Design review of a minibinder against an Okeania VOC family protein

The target was a VOC family protein from an unclassified Okeania, possibly a single domain of it: MYENLEVDHIFRIVEDDADAINKISSLGFSPSEMREHTGQGTSSRFIFFEKNYLELIYLRSREESQNNFVKFHQRVDNFRNKSGSPYGIAFRGKLSEIEKKEFELYQPKYNLYGKSFIIYMHGSYFTNPEMPAIFFLEVNNSTKEEFYPINRGLSCEKDLSLNQFTDVVLISPILKEESFGNFEIQKGDEEKLLINGKFSF

The starting design was an 87-residue minibinder: MTVEEVLKKKGIDFEDEEDEENYIMTAIAGRMIYKEIIKKTGKEPSLEELFEILFEINKDNPKALKMLEELKNDEEFKKALEEYLKE

The predicted pose of the binder on its target:
């Protein structure tokens, strides 16, 4: 199931903008400009690769988050209390009608990509804080490649080993093993997220 | 009648577009929770159980809590919500 999904991007919760900058630099990359998610109470810095990107996201305004459907402050709080995942995985592609029943339609007041597309939120978002947040970006059949950072005119890192996220593995001591396209959850002793078998995010 | 139509009929005071969106999104969150509980337990949750979880999710927002208390006691809204949950 979900065989036609691929990871579009991965986010990780950080404490603030300085933490985002420091973590990106410590990974050997250059931080993007900061972007604010108006109305959601969050802001992010990014690391762009040819076909995928990484997002370091933080709570900018608790008040905005409290008034927003996503309630992102709750995921931040759960992570800080060591009871929730700091990760989120956004997929792109097409879902069958049966697969779509695992998701709910979410149309934010703002549009992060500036294009007409439909955002779906996986049903586990509110009830399973230990699961990474899972989202699906449904795009027109002909236009998937338009969402690649290289095709959006973004300044991409030159690390050839991360030009495309071919597999993403979340190792977890507590979660059930599960697969979503090229993303999977595996049992292990410590939580870590690996991209292409080697890069730890 | 849809959940949106019931809310408008009841005259729930929408101070702005964000308030209206939040009321509608409460039903969407309810359906997400409803489906997830069925997936995990094999049993349909009661509306009381759904509202308890919705109260917990919104515990940091007094305005949302007031809204949920009103909706919890609104039989027309609950009927519309039950129909929405089955879609």
């Amino acid at each position: 199931m979900y065989e036609n999904l691929e990871v579009d991007h991965i986010f990780r919760i950080v404490e603030d903008d300085a933490d985002a900058i420091n973590k990106i630099s410590s990974l050997g990359f250059s931080p993007s400009e900061m972007r604010e998610h108006t109305g959601q109470g969050t802001s992010s810095r990014f690391i762009f690769f040819e076909k995928n990107y990484l997002e370091l996201i933080y709570l900018r305004s608790r008040e905005e988050s409290q008034n927003n459907f996503v309630k992102f402050h709750q995921r931040v709080d759960n992570f800080r209390n060591k009871s929730g995942s700091p990760y989120g995985i956004a997929f792109r592609g097409k879902l069958s009608e049966i697969e779509k029943k695992e998701f709910e339609l979410y149309q934010p007041k703002y549009n992060l990509y500036g294009k007409s597309f439909i955002i779906y939120m996986h049903g586990s978002y509110f009830t399973n804080p230990e699961m990474p947040a899972i989202f699906f970006l449904e795009v027109n059949n002909s236009t998937k490649e338009e969402f690649y950072p290289i095709n959006r005119g973004l300044s991409c890192e030159k690390d050839l080993s991360l030009n495309q996220f071919t597999d993403v593995v979340l190792i977890s001591p507590i979660l059930k093993e599960e697969s979503f396209g090229n993303f999977e959850i595996q049992k292990g002793d410590e939580e870590k997220l690996l991209i292409n078998g080697k890069f730890s995010f | 009648m849809t959940v949106e139509e019931v809310l408008k009929k009841k005259g729930i005071d929408f101070e702005d577009e964000e308030d209206e969106e939040n009321y509608i999104m409460t039903a969407i969150a309810g359906r997400m929770i409803y489906k997830e509980i069925i997936k995990k337990t094999g049993k349909e949750p009661s509306l009381e159980e759904l509202f308890e979880i919705l109260f917990e999710i919104n515990k940091d927002n007094p305005k949302a809590l007031k809204m949920l208390e009103e909706l919890k006691n609104d039989e027309e809204f609950k009927k519309a919500l039950e129909e929405y949950l089955k879609e």

The site combined the target's aromatic Phe69 and Phe126 with polar surroundings. The binder's second helix covered both rings and the target's Met121, Gly123 and Ser124, and formed salt bridges to its Glu102 and Glu104. The end of the binder's third helix and the following loop met the target between Gln66 and Gln74. All structures and binding effects described here are model predictions, not experimental findings.

Trial 1, Ile28Val/Lys40Tyr/Ile57Lys, was less likely to bind than the start, by the model. The binder's Ile28 had only grazed the target, but its Lys40 had hydrogen-bonded to target Asn128 and its Ile57 had rested against target Phe126. Putting a charge beside that ring may have been costly, although the variant had no reliable pose in which to check this.

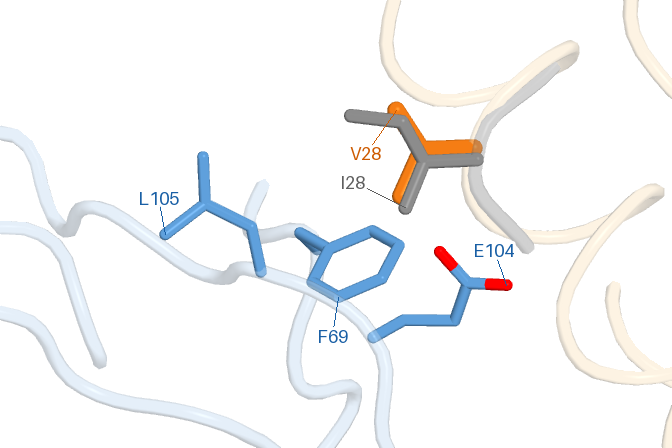
Ile28Val overlaid on the earlier pose near target Phe69, Glu104 and Leu105, with the old side chain gray, the new one orange and target residues blue. Throughout, dashed lines are the polar contacts of just the one model drawn; the discussion ignores those that don't recur across predictions.

In trial 2, Ala29Tyr/Met32Ile/Ile33His was predicted to destabilize the complex. All three sat on the second helix, where Ala29 had touched the target's two phenylalanines, Met32 its Glu104, Met121, Gly123 and Phe126, and Ile33 its Thr127. The model could not place the variant with confidence. A bulky ring and a shorter, branched side chain may have fitted this central patch poorly.

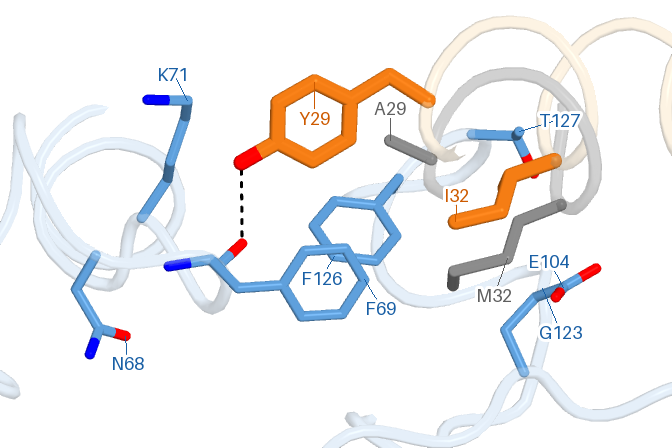
Met32Ile and Ala29Tyr with target Phe69, Lys71, Glu104 and Phe126.

Trial 3 made Ala29Met alone, which was predicted to stabilize the complex and became the best design so far. Methionine met the same target rings as alanine, Phe69 and Phe126, while the binder's Met25 lost touch with target Tyr106. The longer, flexible, nonpolar side chain probably filled the space between the rings more completely.

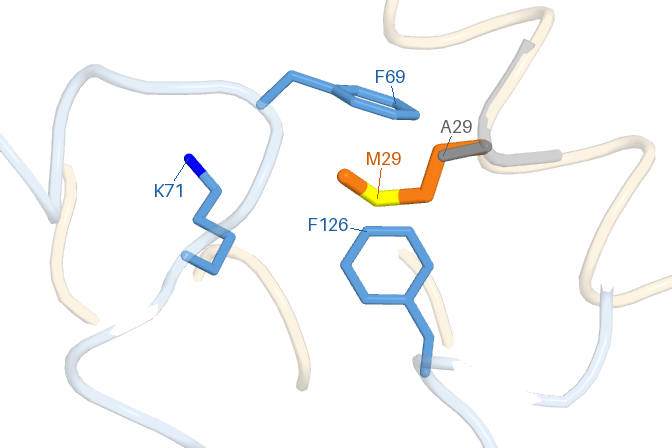
Ala29Met beside target Phe69, Lys71 and Phe126.

Met25Gln/Tyr84Arg, in trial 4, left the binder less likely to bind, by the model. Gln25 still lay against target Phe69, but offered a polar amide where methionine had been nonpolar. In the fifth helix, Arg84 lost tyrosine's faint contact with target Glu104, and the binder's Lys40 also lost a hydrogen bond to the backbone of target Thr127. Either substitution could have been responsible.

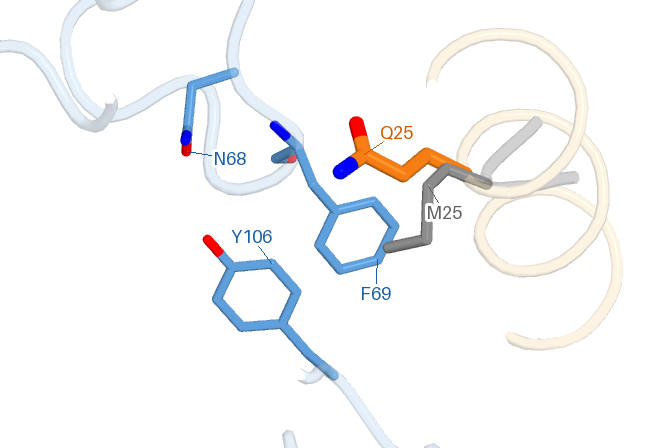
Met25Gln near target Asn68, Phe69 and Tyr106.

Trial 5 introduced Ile28Lys/Asn61Ile, which was predicted to stabilize the complex greatly, and both were carried forward. Lys28 kept isoleucine's packing on target Phe69 and Glu104 and added a hydrogen bond to the backbone of target Leu105, as suits a long hydrocarbon stem with an amine tip. In the loop, Ile61 traded asparagine's hydrogen bonds to target Gln66 and Asn67 for packing on Gln66 and Lys71.

Nearby contacts shifted too. The binder's Met29 moved from target Phe69 to Lys71, its Met32 gained Phe69, and its Asp60 gained a hydrogen bond to Gln74, while its Lys35 lost the salt bridge to Glu104. The gain could not be divided between the two substitutions.

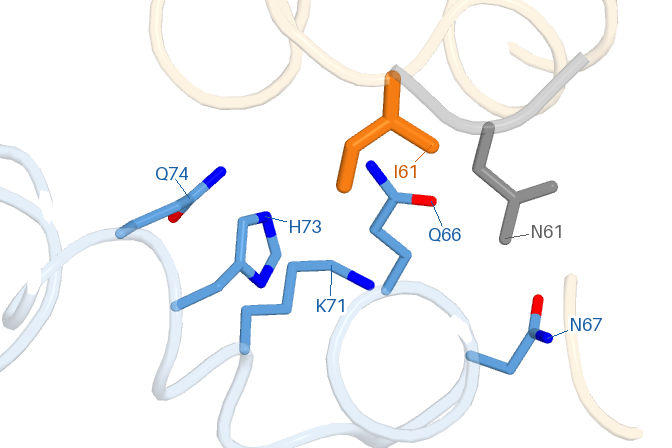
Asn61Ile among target Gln66, Asn67, Lys71, His73 and Gln74.

With Ile61His in trial 6, the design became less likely to bind, by the model. Histidine still packed on target Gln66 and formed hydrogen bonds to its backbone and to Asn67 and Lys71, but the binder's Asp60 lost its bond to target Gln74. New hydrogen bonds must repay the cost of shedding water, and nonpolar packing seemed to serve this position better.

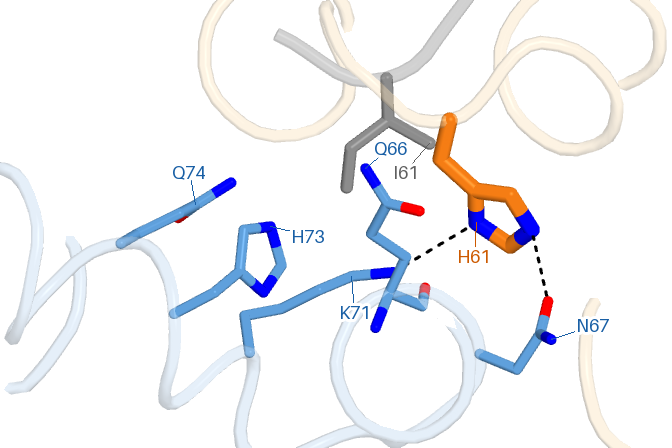
Ile61His with target Gln66, Asn67, Lys71 and Gln74.

Trial 7, Met25Leu/Lys28Tyr, was predicted to destabilize the complex severely. Both new residues touched only target Phe69. Position 25 lost target Asn68, and position 28 lost target Glu104 and the bond to the Leu105 backbone. A restored salt bridge from the binder's Lys35 to Glu104 did not compensate. The loss of lysine's reach was a plausible cause, though it was not isolated.

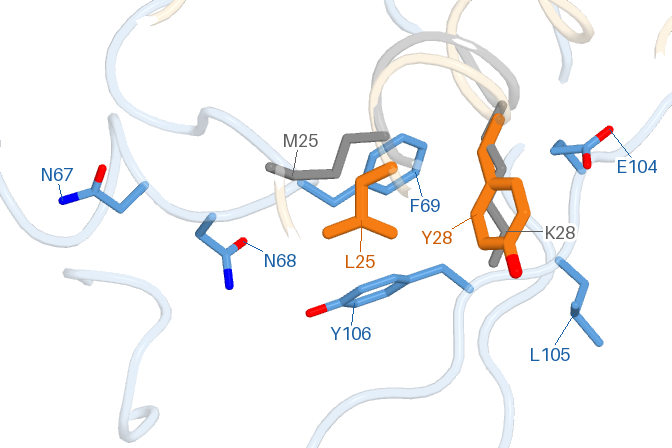
Lys28Tyr and Met25Leu near target Asn68, Phe69, Glu104 and Leu105.

Glu21Asp/Met25Phe, in trial 8, left predicted binding about the same and was not kept. Phe25 covered target Asn68 and Phe69 as methionine had, and the shorter Asp21 gave up a marginal contact with target Lys109. The binder gained a hydrogen bond from Asn22 to target Asn67 and lost one from Tyr84 to target Glu104. Position 25 apparently had room for a ring.

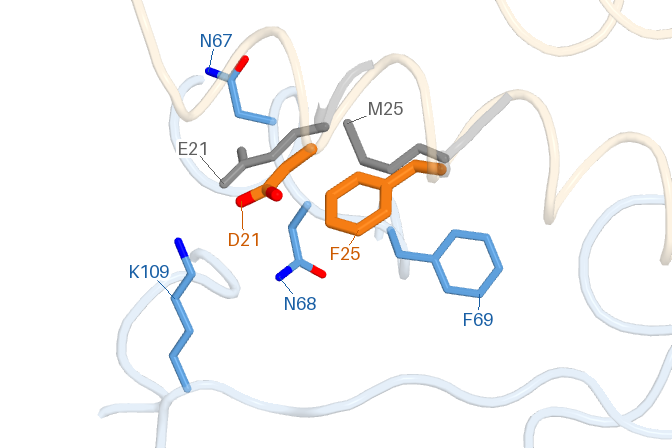
Met25Phe and Glu21Asp near target Asn67, Asn68, Phe69 and Lys109.

Trial 9 combined Glu36Lys/Lys39Gly/Ile57Phe and was far less likely to bind, by the model. No dependable pose emerged. The substitutions reversed a charge lying against target Gly123 and Ser124, removed the salt bridge to target Glu102, and enlarged the side chain on target Phe126. Glycine also tends to weaken a helix, so several causes were possible.

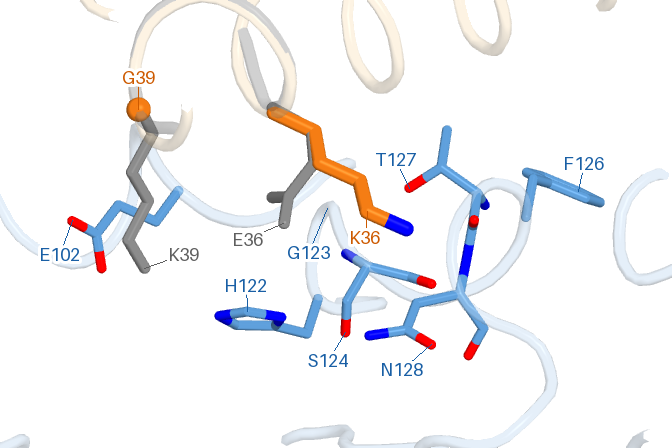
Glu36Lys and Lys39Gly overlaid on the earlier pose near target Glu102, Gly123 and Ser124.

In trial 10, Lys35Thr/Tyr84Val/Glu87Asp was predicted to stabilize the complex, and it became the best design so far. Thr35 only brushed target Lys101 and Glu102, where lysine had hydrogen-bonded to the Lys101 backbone. Val84 gave up tyrosine's bond to target Glu104, and the terminal Asp87 came just within reach of Lys101. The binder's Asp60 gained packing on target Gln74, but the contacts did not readily explain the improvement.

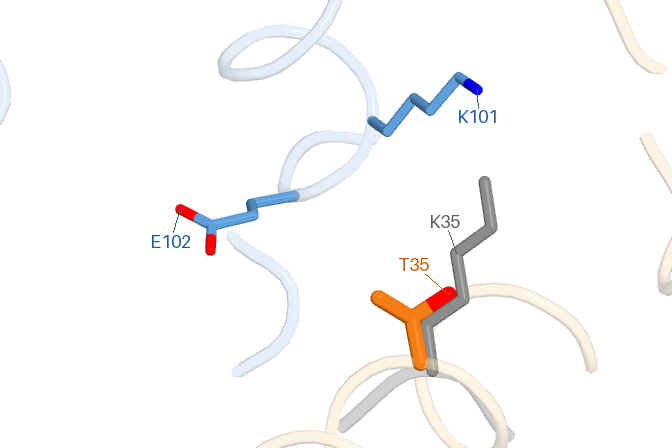
Lys35Thr beside target Lys101 and Glu102.

Trial 11, Lys39Gly/Asp60Glu, was predicted to destabilize the complex sharply. The binder adopted a different pose in which neither position held a steady contact. Gone were the salt bridge from Lys39 to target Glu102 and the hydrogen bonds from Asp60 to target His73 and Gln74. Glutamate kept the charge but may have been too long for those bonds, although the glycine could equally have caused the loss.

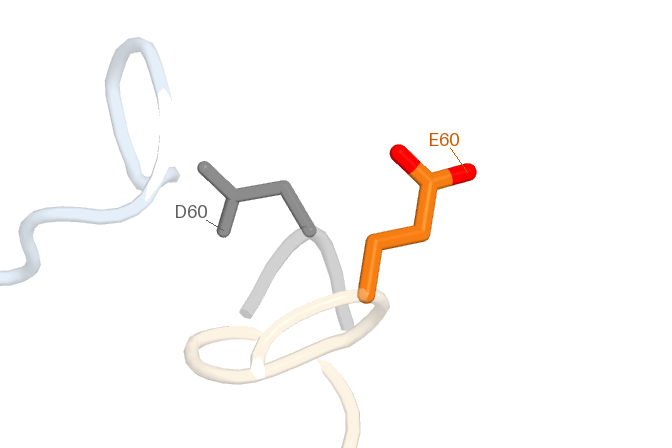
Asp60Glu, with the old binder overlaid on the new pose and no target residue near enough to draw.

The Thr35Gln/Glu36Arg/Lys63Gln variant of trial 12 was much less likely to bind, by the model, and its placement was uncertain. The binder's Thr35 and, in the fourth helix, Lys63 had made only slight contacts, whereas Glu36 had packed on target Gly123 and Ser124. That made the large, positive arginine the likeliest cause.

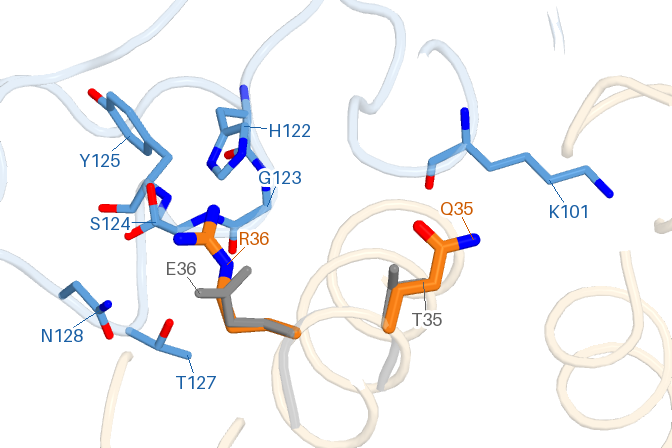
Glu36Arg and Thr35Gln overlaid on the earlier pose near target Lys101, Gly123 and Ser124.

Val3Phe, alone in trial 13, was predicted to destabilize the complex. Valine in the first helix had scarcely reached target Glu104, and phenylalanine made no lasting contact. The interface offered little explanation, though the larger ring might have disturbed the binder's own packing.

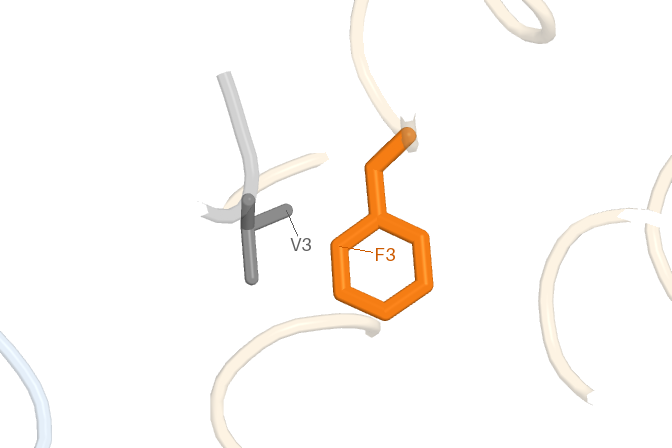
Val3Phe, with the old binder overlaid on the new pose and no target residue close enough to show.

Trial 14 made Ile61Leu, and the design was less likely to bind, by the model. Isoleucine had packed on target Gln66, Lys71 and His73, but leucine kept only Gln66, and the binder's neighboring Asp60 lost its packing on target Gln74. Since these side chains are equal in size and both nonpolar, the position of the branch probably mattered.

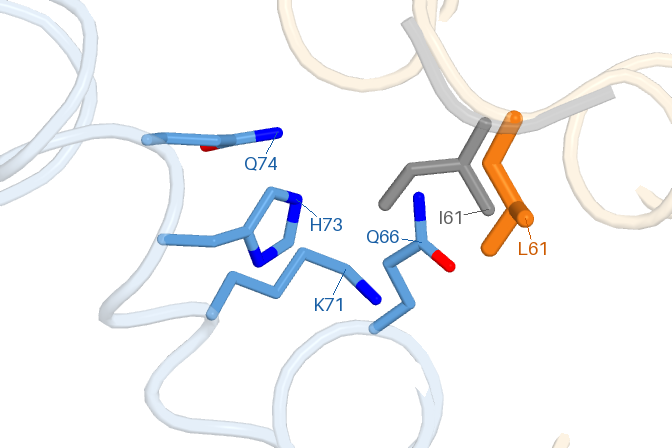
Ile61Leu with target Gln66, Lys71, His73 and Gln74.

For Lys28Tyr/Glu36His in trial 15, the prediction was a strongly destabilized complex with no trustworthy pose. Rings replaced both the lysine that bonded to the backbone of target Leu105 and the glutamate lying on target Gly123 and Ser124. Both positions had been changed in earlier large losses, so neither could be singled out.

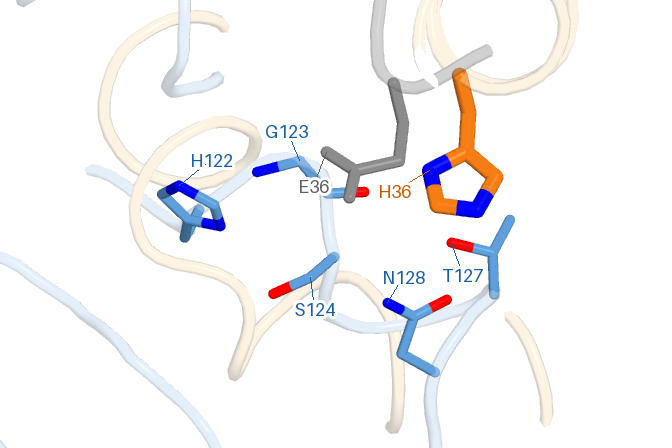
Glu36His overlaid on the earlier pose near target Gly123, Ser124 and Thr127.

Trial 16, Met32Leu/Lys40Glu/Asp87Arg, was far less likely to bind, by the model, and the binder moved to another pose. Leu32 met target Leu105, Gln107 and Ile118 instead of methionine's patch around Phe69, Met121 and Phe126. Glu40 lost lysine's hydrogen bond to target Asn128, and Arg87 had no stable partner. The branched leucine, the two charge reversals, or both may have unseated the helix.

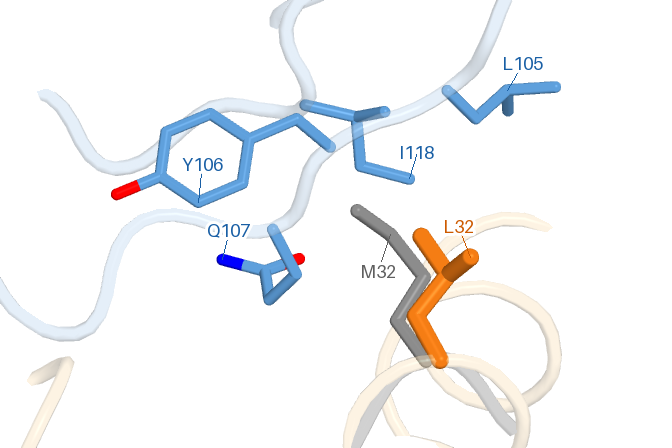
Met32Leu, with the old binder overlaid on the new pose, near target Leu105, Gln107 and Ile118.

Met25Ile/Met29Tyr/Lys39Arg, in trial 17, was predicted to destabilize the complex heavily and could not be positioned reliably. The binder's Met25 had touched target Phe69, and its Met29 had lain among Phe69, Lys71 and Phe126. Arg39 kept the charge that had paired with target Glu102. As in trial 2, a rigid tyrosine at 29 may have crowded the target's rings.

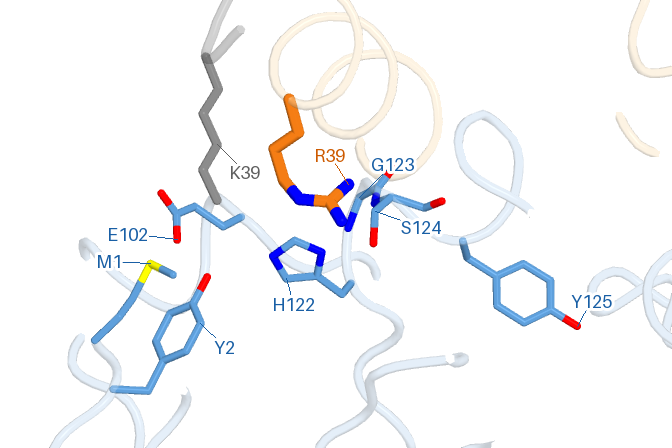
Lys39Arg overlaid on the earlier pose near target Tyr2, Glu102 and His122.

In trial 18, Met32Tyr/Thr35Tyr made binding much less likely, by the model, again without a convincing pose. The binder's Met32 had spanned the middle of the site, while its Thr35 had just skimmed target Lys101 and Glu102. Two large rings a helical turn apart may have kept the helix from settling against the target.

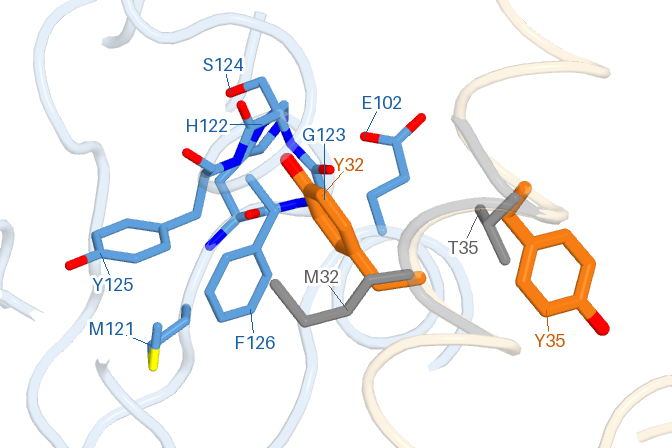
Met32Tyr and Thr35Tyr overlaid on the earlier pose near target Glu102, Met121 and Phe126.

The best design overall came from trial 10 and carried Ile28Lys/Ala29Met/Lys35Thr/Asn61Ile/Tyr84Val/Glu87Asp. It had a confidently modelled interface and was far more likely to bind than the start, by the model: MTVEEVLKKKGIDFEDEEDEENYIMTAKMGRMIYTEIIKKTGKEPSLEELFEILFEINKDIPKALKMLEELKNDEEFKKALEEVLKD

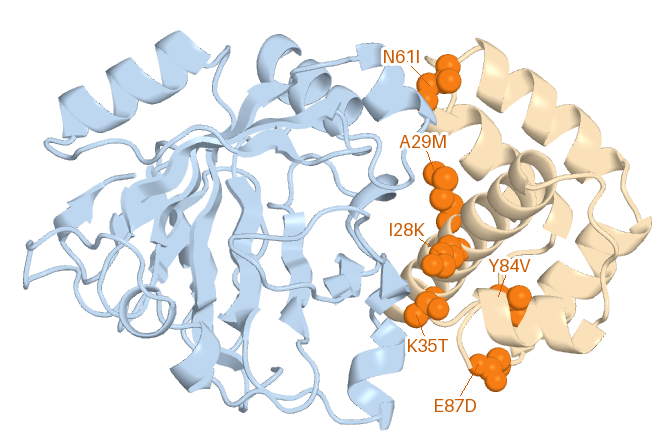
The final complex, with the target pale blue, the binder pale orange and side chains that differ from the start as orange spheres.

Against this target, the predictions favored flexible, nonpolar side chains over its Phe69 and Phe126, supplied by the binder's Met29 and Met32 and flanked by Ile57 and by methionine or phenylalanine at 25. They also favored lysine at binder position 28, reaching the backbone of target Leu105, and isoleucine at 61, against target Gln66, Lys71 and His73. Only the preferences at 29 and 61 were supported by single substitutions.

Around that center, the favored design kept Arg31 and Lys39 paired with target Glu104 and Glu102, Glu36 against target Gly123 and Ser124, Lys40 bonded to target Asn128, and Asp60 bonded to target His73 and Gln74. The predictions argued against histidine or leucine at binder position 61 and phenylalanine at 3. With less certainty, because other substitutions came with them, they also discouraged tyrosine at 28 or 29, glycine at 39, and replacing Met32, Glu36 or Ile57.